Client: The target is a DUF1492 domain-containing protein from Oscillospiraceae. Its site mixes greasy helical surface with charged and polar side chains. How does a 73-residue minibinder cover the one while accommodating the other?

Target: MTAKDFLNQAYLLDQRIKSKSEQIQSLNELATSCTATMTGMPHNPNRGTSRMADAVCKIIDLQNEIASDMDRLVQIKKDIVDVISKVEDVELRILLEQRYLCGATWEEITMNLYHNRRWIFRLHDKALDAVQQILDGNERSH

Starting binder: DESEEELREQLLELLRLLMAYARAQLRLREALRGGGAYTEERVDGFRRELEPLERAFEEAIEAHRREAARAAQ

Predicted starting complex, target first:
């Protein structure tokens, strides 16, 4: 696994959780708008109830998926914190913490560390190399 | 009729419980994103808060499935 892939795991999983949460909100809005069925096309008065039941089932599935993703996210964040803590250079460690744990933008990081953008990207490359060496060492000690 | 209204009320209650659970999950997500002190105690606190709602969801879902199966016979 590359250092970049390793460091981005929490972000990607958080984005999956966000997407599923948005789907749950959309399903709730659909289900609540159908509580008083407004259509005359179905002759069965249970059409709105059936759509609500379908929405409820989909929400349950999504919430179970989110629970599993949350468990994984907690572990991934612990692993990332542990690896970053092994980076000896203080400035590289701070950059990694701001970028991958706090979610700072590159603009925020340039201001916080008092460097121009080009310098920050060079520090980031060095930080990725340091993380990669730690990851490679972990695999060899298996 | 009366059985239809009872089923609708059960589904509305399920939906309310599910949305309470979703709000609790969002609180946990925001805690994980915050970057401040994050402890397993806070995670456990959220899970303890969710556990009774999850049990209520499971019981209500099973009751709904049994009613749907009986209606199909």
């Amino acid at each position: 696994m590359t250092a970049k892939d390793f460091l981005n795991q929490a972000y990607l999983l958080d984005q999956r959780i966000k997407s599923k949460s948005e789907q749950i909100q959309s399903l709730n809005e659909l289900a609540t708008s159908c509580t008083a069925t407004m259509t005359g096309m179905p002759h069965n008065p249970n059409r709105g109830t059936s759509r609500m039941a379908d929405a409820v089932c989909k929400i349950i599935d999504l919430q179970n998926e989110i629970a599993s993703d949350m468990d994984r996210l907690v572990q991934i964040k612990k692993d990332i914190v542990d690896v970053i803590s092994k980076v000896e250079d203080v400035e590289l460690r701070i950059l990694l913490e701001q970028r991958y744990l706090c979610g700072a933008t590159w603009e925020e990081i340039t201001m916080n560390l008092y460097h121009n953008r080009r310098w920050i990207f060079r520090l980031h490359d060095k930080a990725l190399d340091a993380v990669q060496q730690i990851l490679d060492g972990n695999e060899r000690s298996h | 009729d009366e059985s239809e209204e009872e089923l609708r009320e059960q589904l509305l209650e399920l939906l309310r419980l599910l949305m309470a659970y979703a709000r609790a999950q969002l609180r946990l997500r925001e805690a994980l994103r915050g970057g401040g002190a994050y402890t397993e105690e806070r995670v456990d606190g959220f899970r303890r808060e969710l556990e009774p709602l999850e049990r209520a969801f499971e019981e209500a879902i099973e009751a709904h499935r049994r009613e749907a199966a009986r209606a199909a016979q």

Consultant: It starts with a leucine-rich first helix lying along the target, and a few contacts from its loop and second helix. All structures and binding outcomes here are computed, not measured.

Client: Take L14Y/L32Y. Binder Leu14 packs on target Val56, and Leu32 on Met70, Leu73 and Val74. Does predicted binding drop?

Consultant: Yes, steeply, and no reliable pose emerges. Tyrosine may be too bulky or polar at either spot.

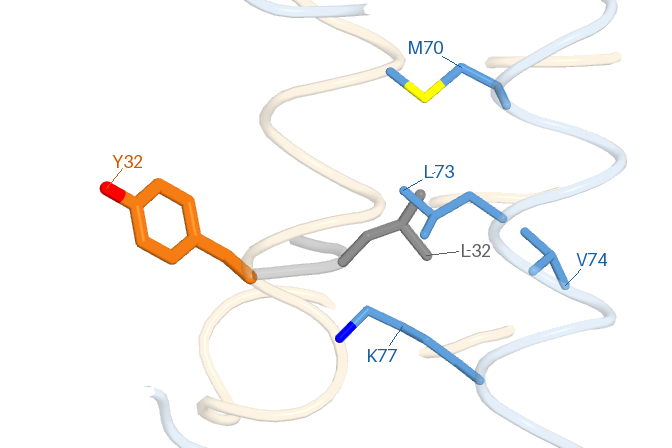
L32Y on the earlier pose by target Met70, Leu73, Val74 and Lys77, with the old side chain gray, the new orange and the target blue. Only one of the repeated predictions is pictured each time, with dashes for its possible hydrogen bonds; a bond that most other predictions lack is treated as absent in the text.

Client: In E4L/G35A, binder Glu4 rests on target Pro45 and Asn46, and Gly35 grazes Leu101. Improvement or regression?

Consultant: A large predicted regression, with placement uncertain. Losing a charge or stiffening the binder's loop could be responsible.

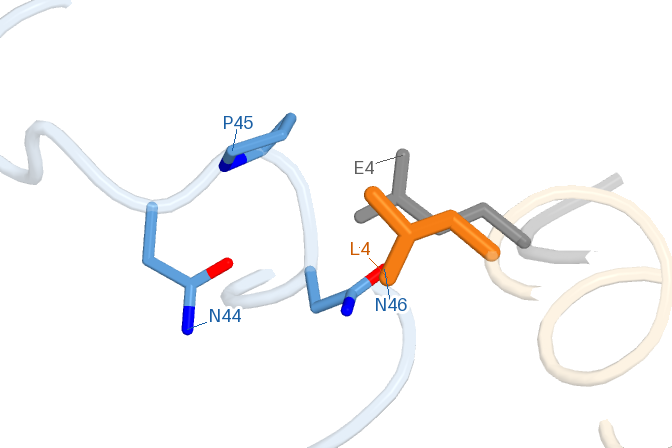
E4L on the earlier pose, near target Pro45 and Asn46.

Client: Binder Leu15 packs on target Val56, while Arg65 has no lasting contact. Does L15H/R65Q compromise recognition?

Consultant: Yes, severely: the prediction settles on no pose. Polar histidine may suit valine poorly, though both changes are suspects.

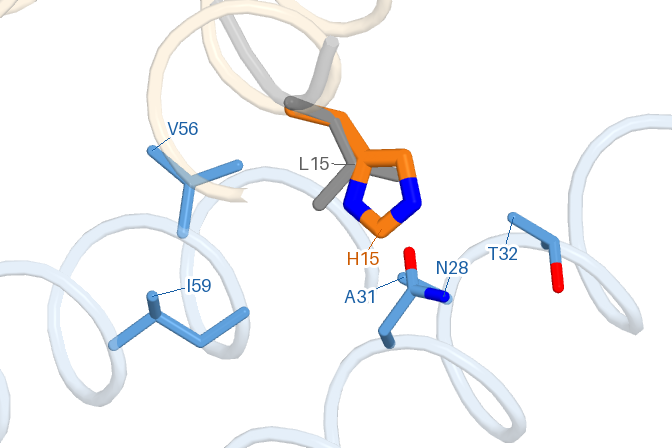
L15H on the earlier pose, near target Ala31 and Val56.

Client: L15H/A31F replaces that leucine along with binder Ala31, which has no steady partner. Worse or better?

Consultant: Much worse, most likely, with no trustworthy complex. The shared histidine draws suspicion but isn't isolated here.

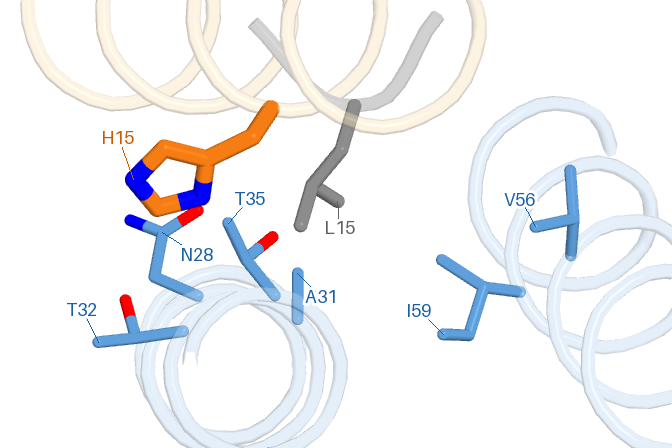
L15H near target Ala31, Thr35 and Val56.

Client: How does E4D/L11F rank against the working design? Binder Glu4 meets target Pro45 and Asn46; Leu11 meets Thr49, Met52 and Ala53.

Consultant: Far below it in predicted binding, with no clear docking. Aspartate keeps the charge, so its shorter reach or phenylalanine's bulk may matter.

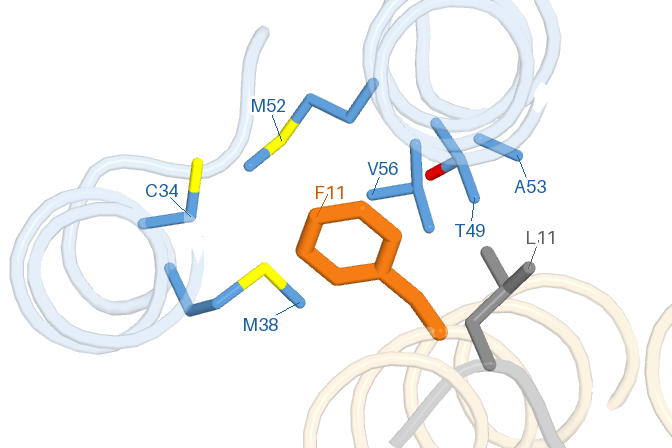
L11F near target Thr49, Met52 and Ala53.

Client: Does E4G/L11F, at those same contacts, undermine the working design?

Consultant: Yes, badly, and the modelled pose is again unreliable. The ring may crowd the target, but both variants also lose binder Glu4.

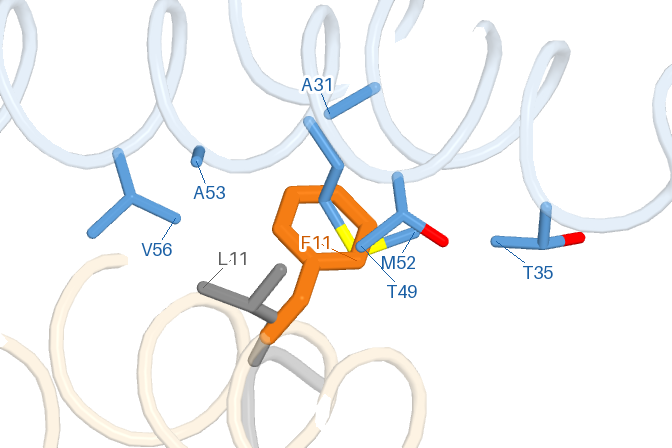
L11F on the earlier pose, near target Met52, Ala53 and Val56.

Client: Judge E4Y/L15Y, replacing the binder's contacts with target Pro45, Asn46 and Val56. Does binding fall?

Consultant: It is predicted to fall sharply, with no convincing arrangement. Either ring might be hard to accommodate.

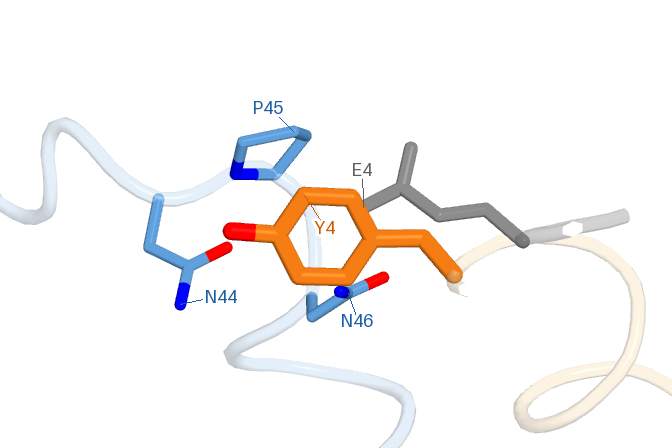
E4Y on the earlier pose, near target Pro45 and Asn46.

Client: Binder Arg8 brushes target Thr35 and Thr49, and Phe57 brushes Gln63. Is R8L/F57V a step forward or back?

Consultant: A long step back in the predictions, with no dependable pose. Such light contacts don't explain it.

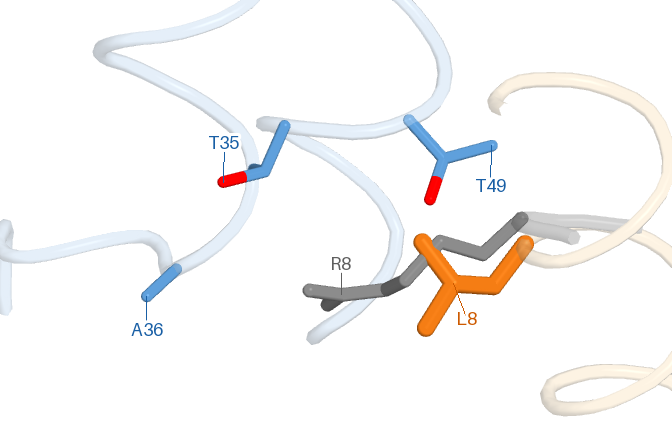
R8L on the earlier pose, near target Thr35 and Thr49.

Client: E4Y/Y21F changes binder Glu4, by the target's loop, and Tyr21, which packs on Gln63. Does recognition suffer?

Consultant: Greatly, by prediction, and the pose is unresolved. Position 21 loses just a hydroxyl, but its effect can't be separated from position 4's.

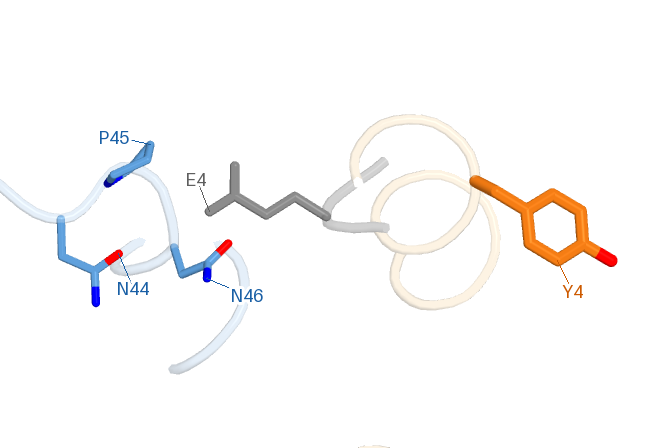
E4Y on the earlier pose, beside target Asn44, Pro45 and Asn46.

Client: Binder Leu15 touches target Val56. Arg29 forms a salt bridge with Asp14 and packs on Ile17, Lys18 and Met70. Is L15I/R29D worse or better?

Consultant: Probably far worse, with no credible docking. Aspartate would bring like charge toward Asp14 and offer little packing; isoleucine's branching may also hurt.

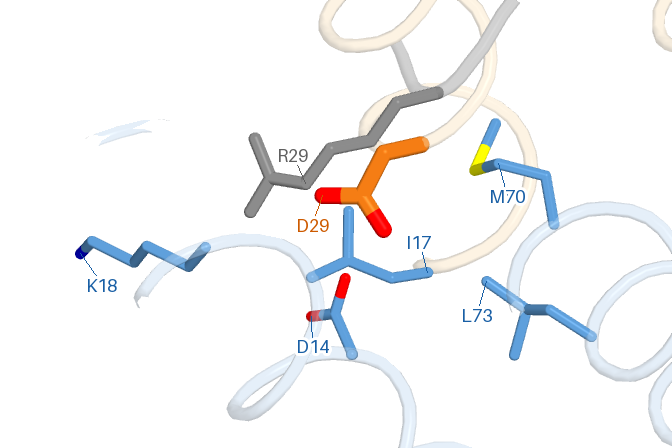
R29D near target Asp14, Ile17 and Met70.

Client: Where does E6R rank? Binder Glu6 has no regular target contact.

Consultant: About level in predicted binding, so it isn't kept. Arginine finds no partner either, which probably explains why reversing the charge matters little.

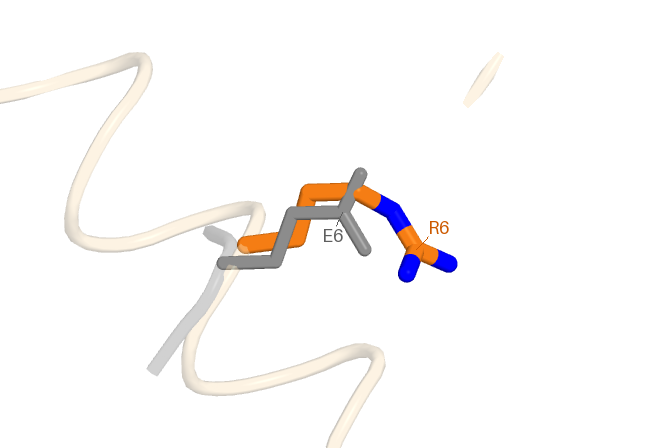
E6R, with no target residue close enough to draw.

Client: Binder Leu12 packs on target Thr35 and Met52, and Gly35 skims Leu101. Does L12F/G35R weaken the working design?

Consultant: Yes, predicted binding is plainly worse. Phe12 only grazes Met52, and Arg35 only grazes Cys102. The pose shifts, and binder Gln25 loses its hydrogen bond to the Gln63 backbone. The larger residues seem to displace the binder without adding packing.

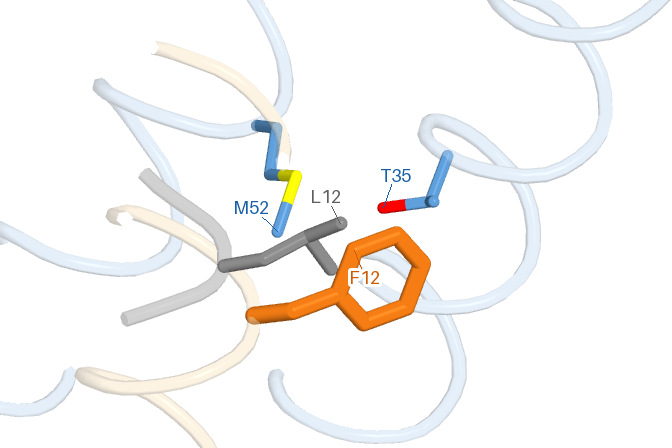
L12F near target Thr35 and Met52.

Client: Judge E4W/R29V, replacing binder Glu4 at the target's loop and Arg29 at Asp14, Ile17, Lys18 and Met70. Does binding drop?

Consultant: Heavily, the prediction says, leaving no firm pose. Valine may lack the reach, or tryptophan may crowd the loop.

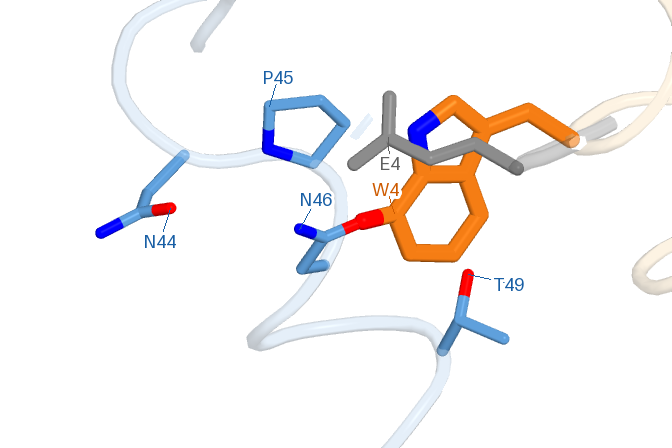
E4W near target Pro45, Asn46 and Thr49.

Client: L26I/R29M changes that same arginine and binder Leu26, which scarcely reaches target Ser21. Improvement or regression?

Consultant: A predicted improvement, and it becomes the working design. Ile26 packs on target Ile24 and Gln25, and Met29 on Ile17, Lys20 and Met70. The pose shifts: binder Arg8 hydrogen-bonds to the Met38 backbone, Leu11 packs on Met38, and Glu5 bonds to His43. Some contacts go, including Leu12's with Met52.

So the Asp14 salt bridge looks dispensable. Methionine, unlike aspartate or valine, may preserve arginine's long greasy reach, though neither change can take sole credit.

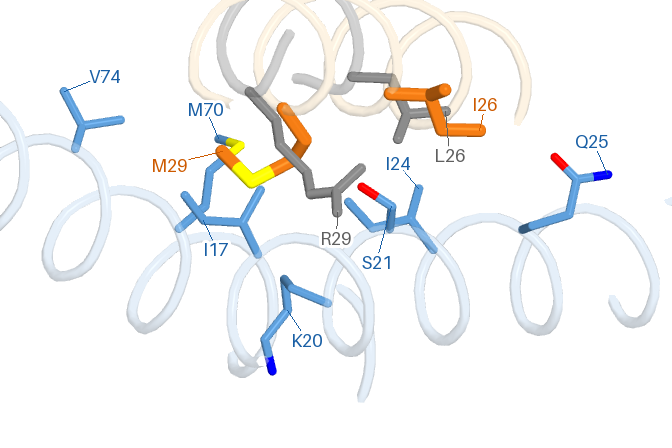
R29M and L26I near target Ile17, Lys20, Ile24, Gln25 and Met70.

Client: Binder Phe57 now packs on target Ile60 and Gln63. Does F57L compromise recognition?

Consultant: No, predicted recognition improves, and this change is carried forward too. Leu57 has no steady target contact, but binder Leu14 gains Ile60, while the Glu5 bond to His43 and Leu18's packing on Leu27 go. Removing the ring may let the first helix settle differently. Valine here fared badly, but alongside R8L and in the earlier design.

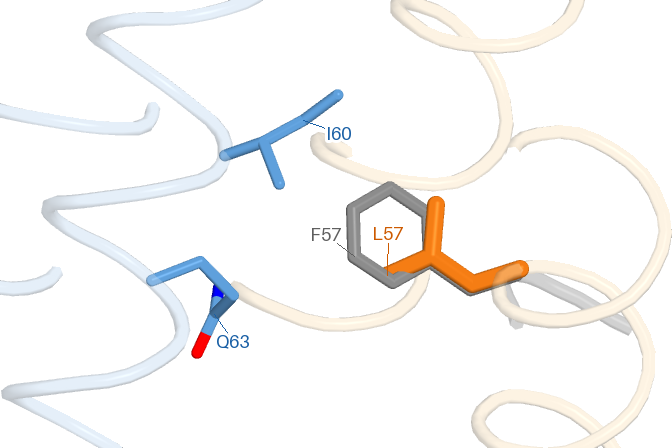
F57L near target Ile60 and Gln63.

Client: Binder Leu17 has no stable contact, while Leu18 packs on target Ile59, Ile60 and Gln63. Is L17V/L18A worse or better?

Consultant: Much worse, most likely. Val17 stays unengaged, and Ala18 hardly reaches Ile59 and Gln63. Gains elsewhere, including a salt bridge from binder Glu40 to Lys78, apparently can't replace that packing.

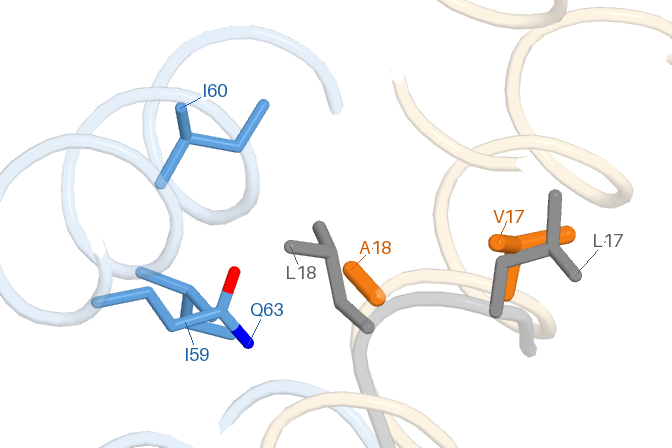
L18A and L17V near target Ile59, Ile60 and Gln63.

Client: How does L18A alone rank, replacing the same leucine?

Consultant: Far below the working design, as modelled. Ala18 makes a backbone hydrogen bond to target Gln63 but loses the packing. Binder Gln25 loses its bond to Gln63, while Arg33 gains a salt bridge with Asp14. This isolates position 18: a methyl group seems too small to cover the isoleucines.

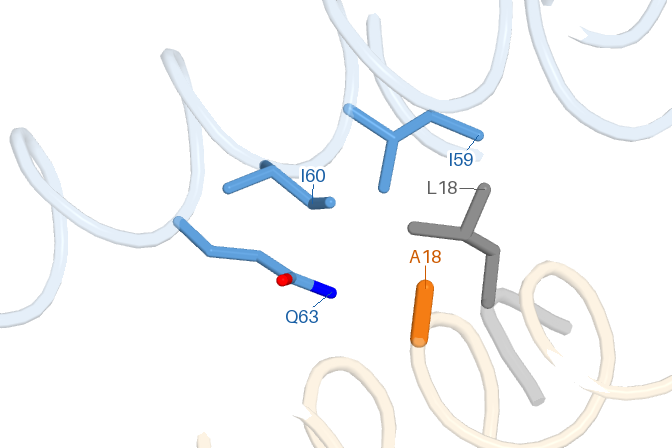
L18A near target Ile59, Ile60 and Gln63.

Client: Binder Leu15 now sits against target Ala31, Cys34, Thr35 and Val56. Does L15H undermine the working design?

Consultant: Yes, predicted binding is far worse. The binder takes a different pose, with His15 against Arg93 and Ile94 and hydrogen-bonded to Glu97. The original, largely nonpolar pocket probably suits histidine poorly, consistent with the earlier pairs containing it.

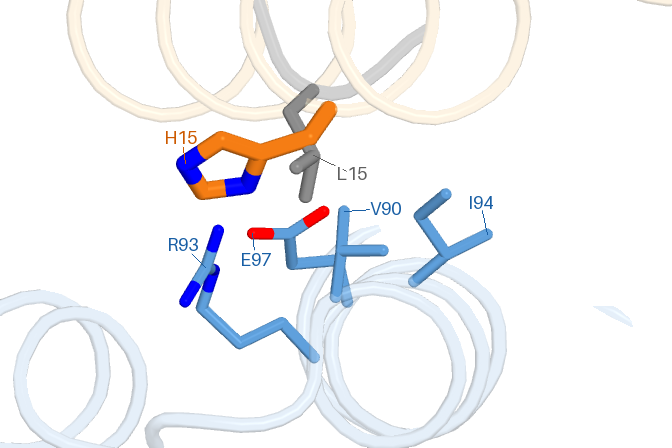
L15H near target Arg93, Ile94 and Glu97, with the old binder laid onto the new pose.

Client: Which design comes out best?

Consultant: L26I/R29M/F57L, predicted to bind far better than the start, with a confidently modelled interface.

Final binder: DESEEELREQLLELLRLLMAYARAQIRLMEALRGGGAYTEERVDGFRRELEPLERALEEAIEAHRREAARAAQ

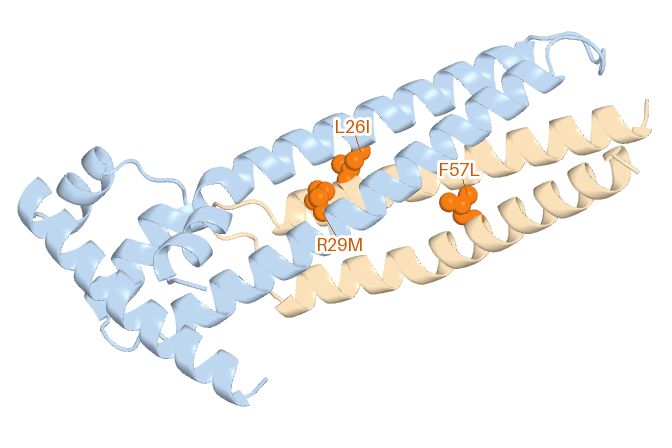
The final complex, target pale blue and binder pale orange, with side chains that differ from the start as orange spheres.

Client: So what does this target want?

Consultant: The predictions favor a continuous aliphatic stripe along the binder's first helix. The firmest evidence is for leucine at 15, against target Ala31, Cys34, Thr35 and Val56, and at 18, against Ile59 and Ile60. Binder Leu11, Leu12 and Leu14 extend the stripe over Met38, Met52 and Val56. Ile26 covers Ile24, Met29 reaches Ile17 and Met70, and Leu32 covers Leu73 and Val74. At 57, leucine is favored over phenylalanine.

Polar contacts accompany the stripe: binder Arg8 with the Met38 backbone, Gln25 with Gln63, Asp44 with Lys78, and Arg47 with Asp71, though their individual worth is untested.

The predictions argue against histidine at 15 and alanine at 18. More tentatively, since these came only in pairs, they disfavor replacing Glu4, short side chains at 29, and aromatic rings in place of the stripe's leucines.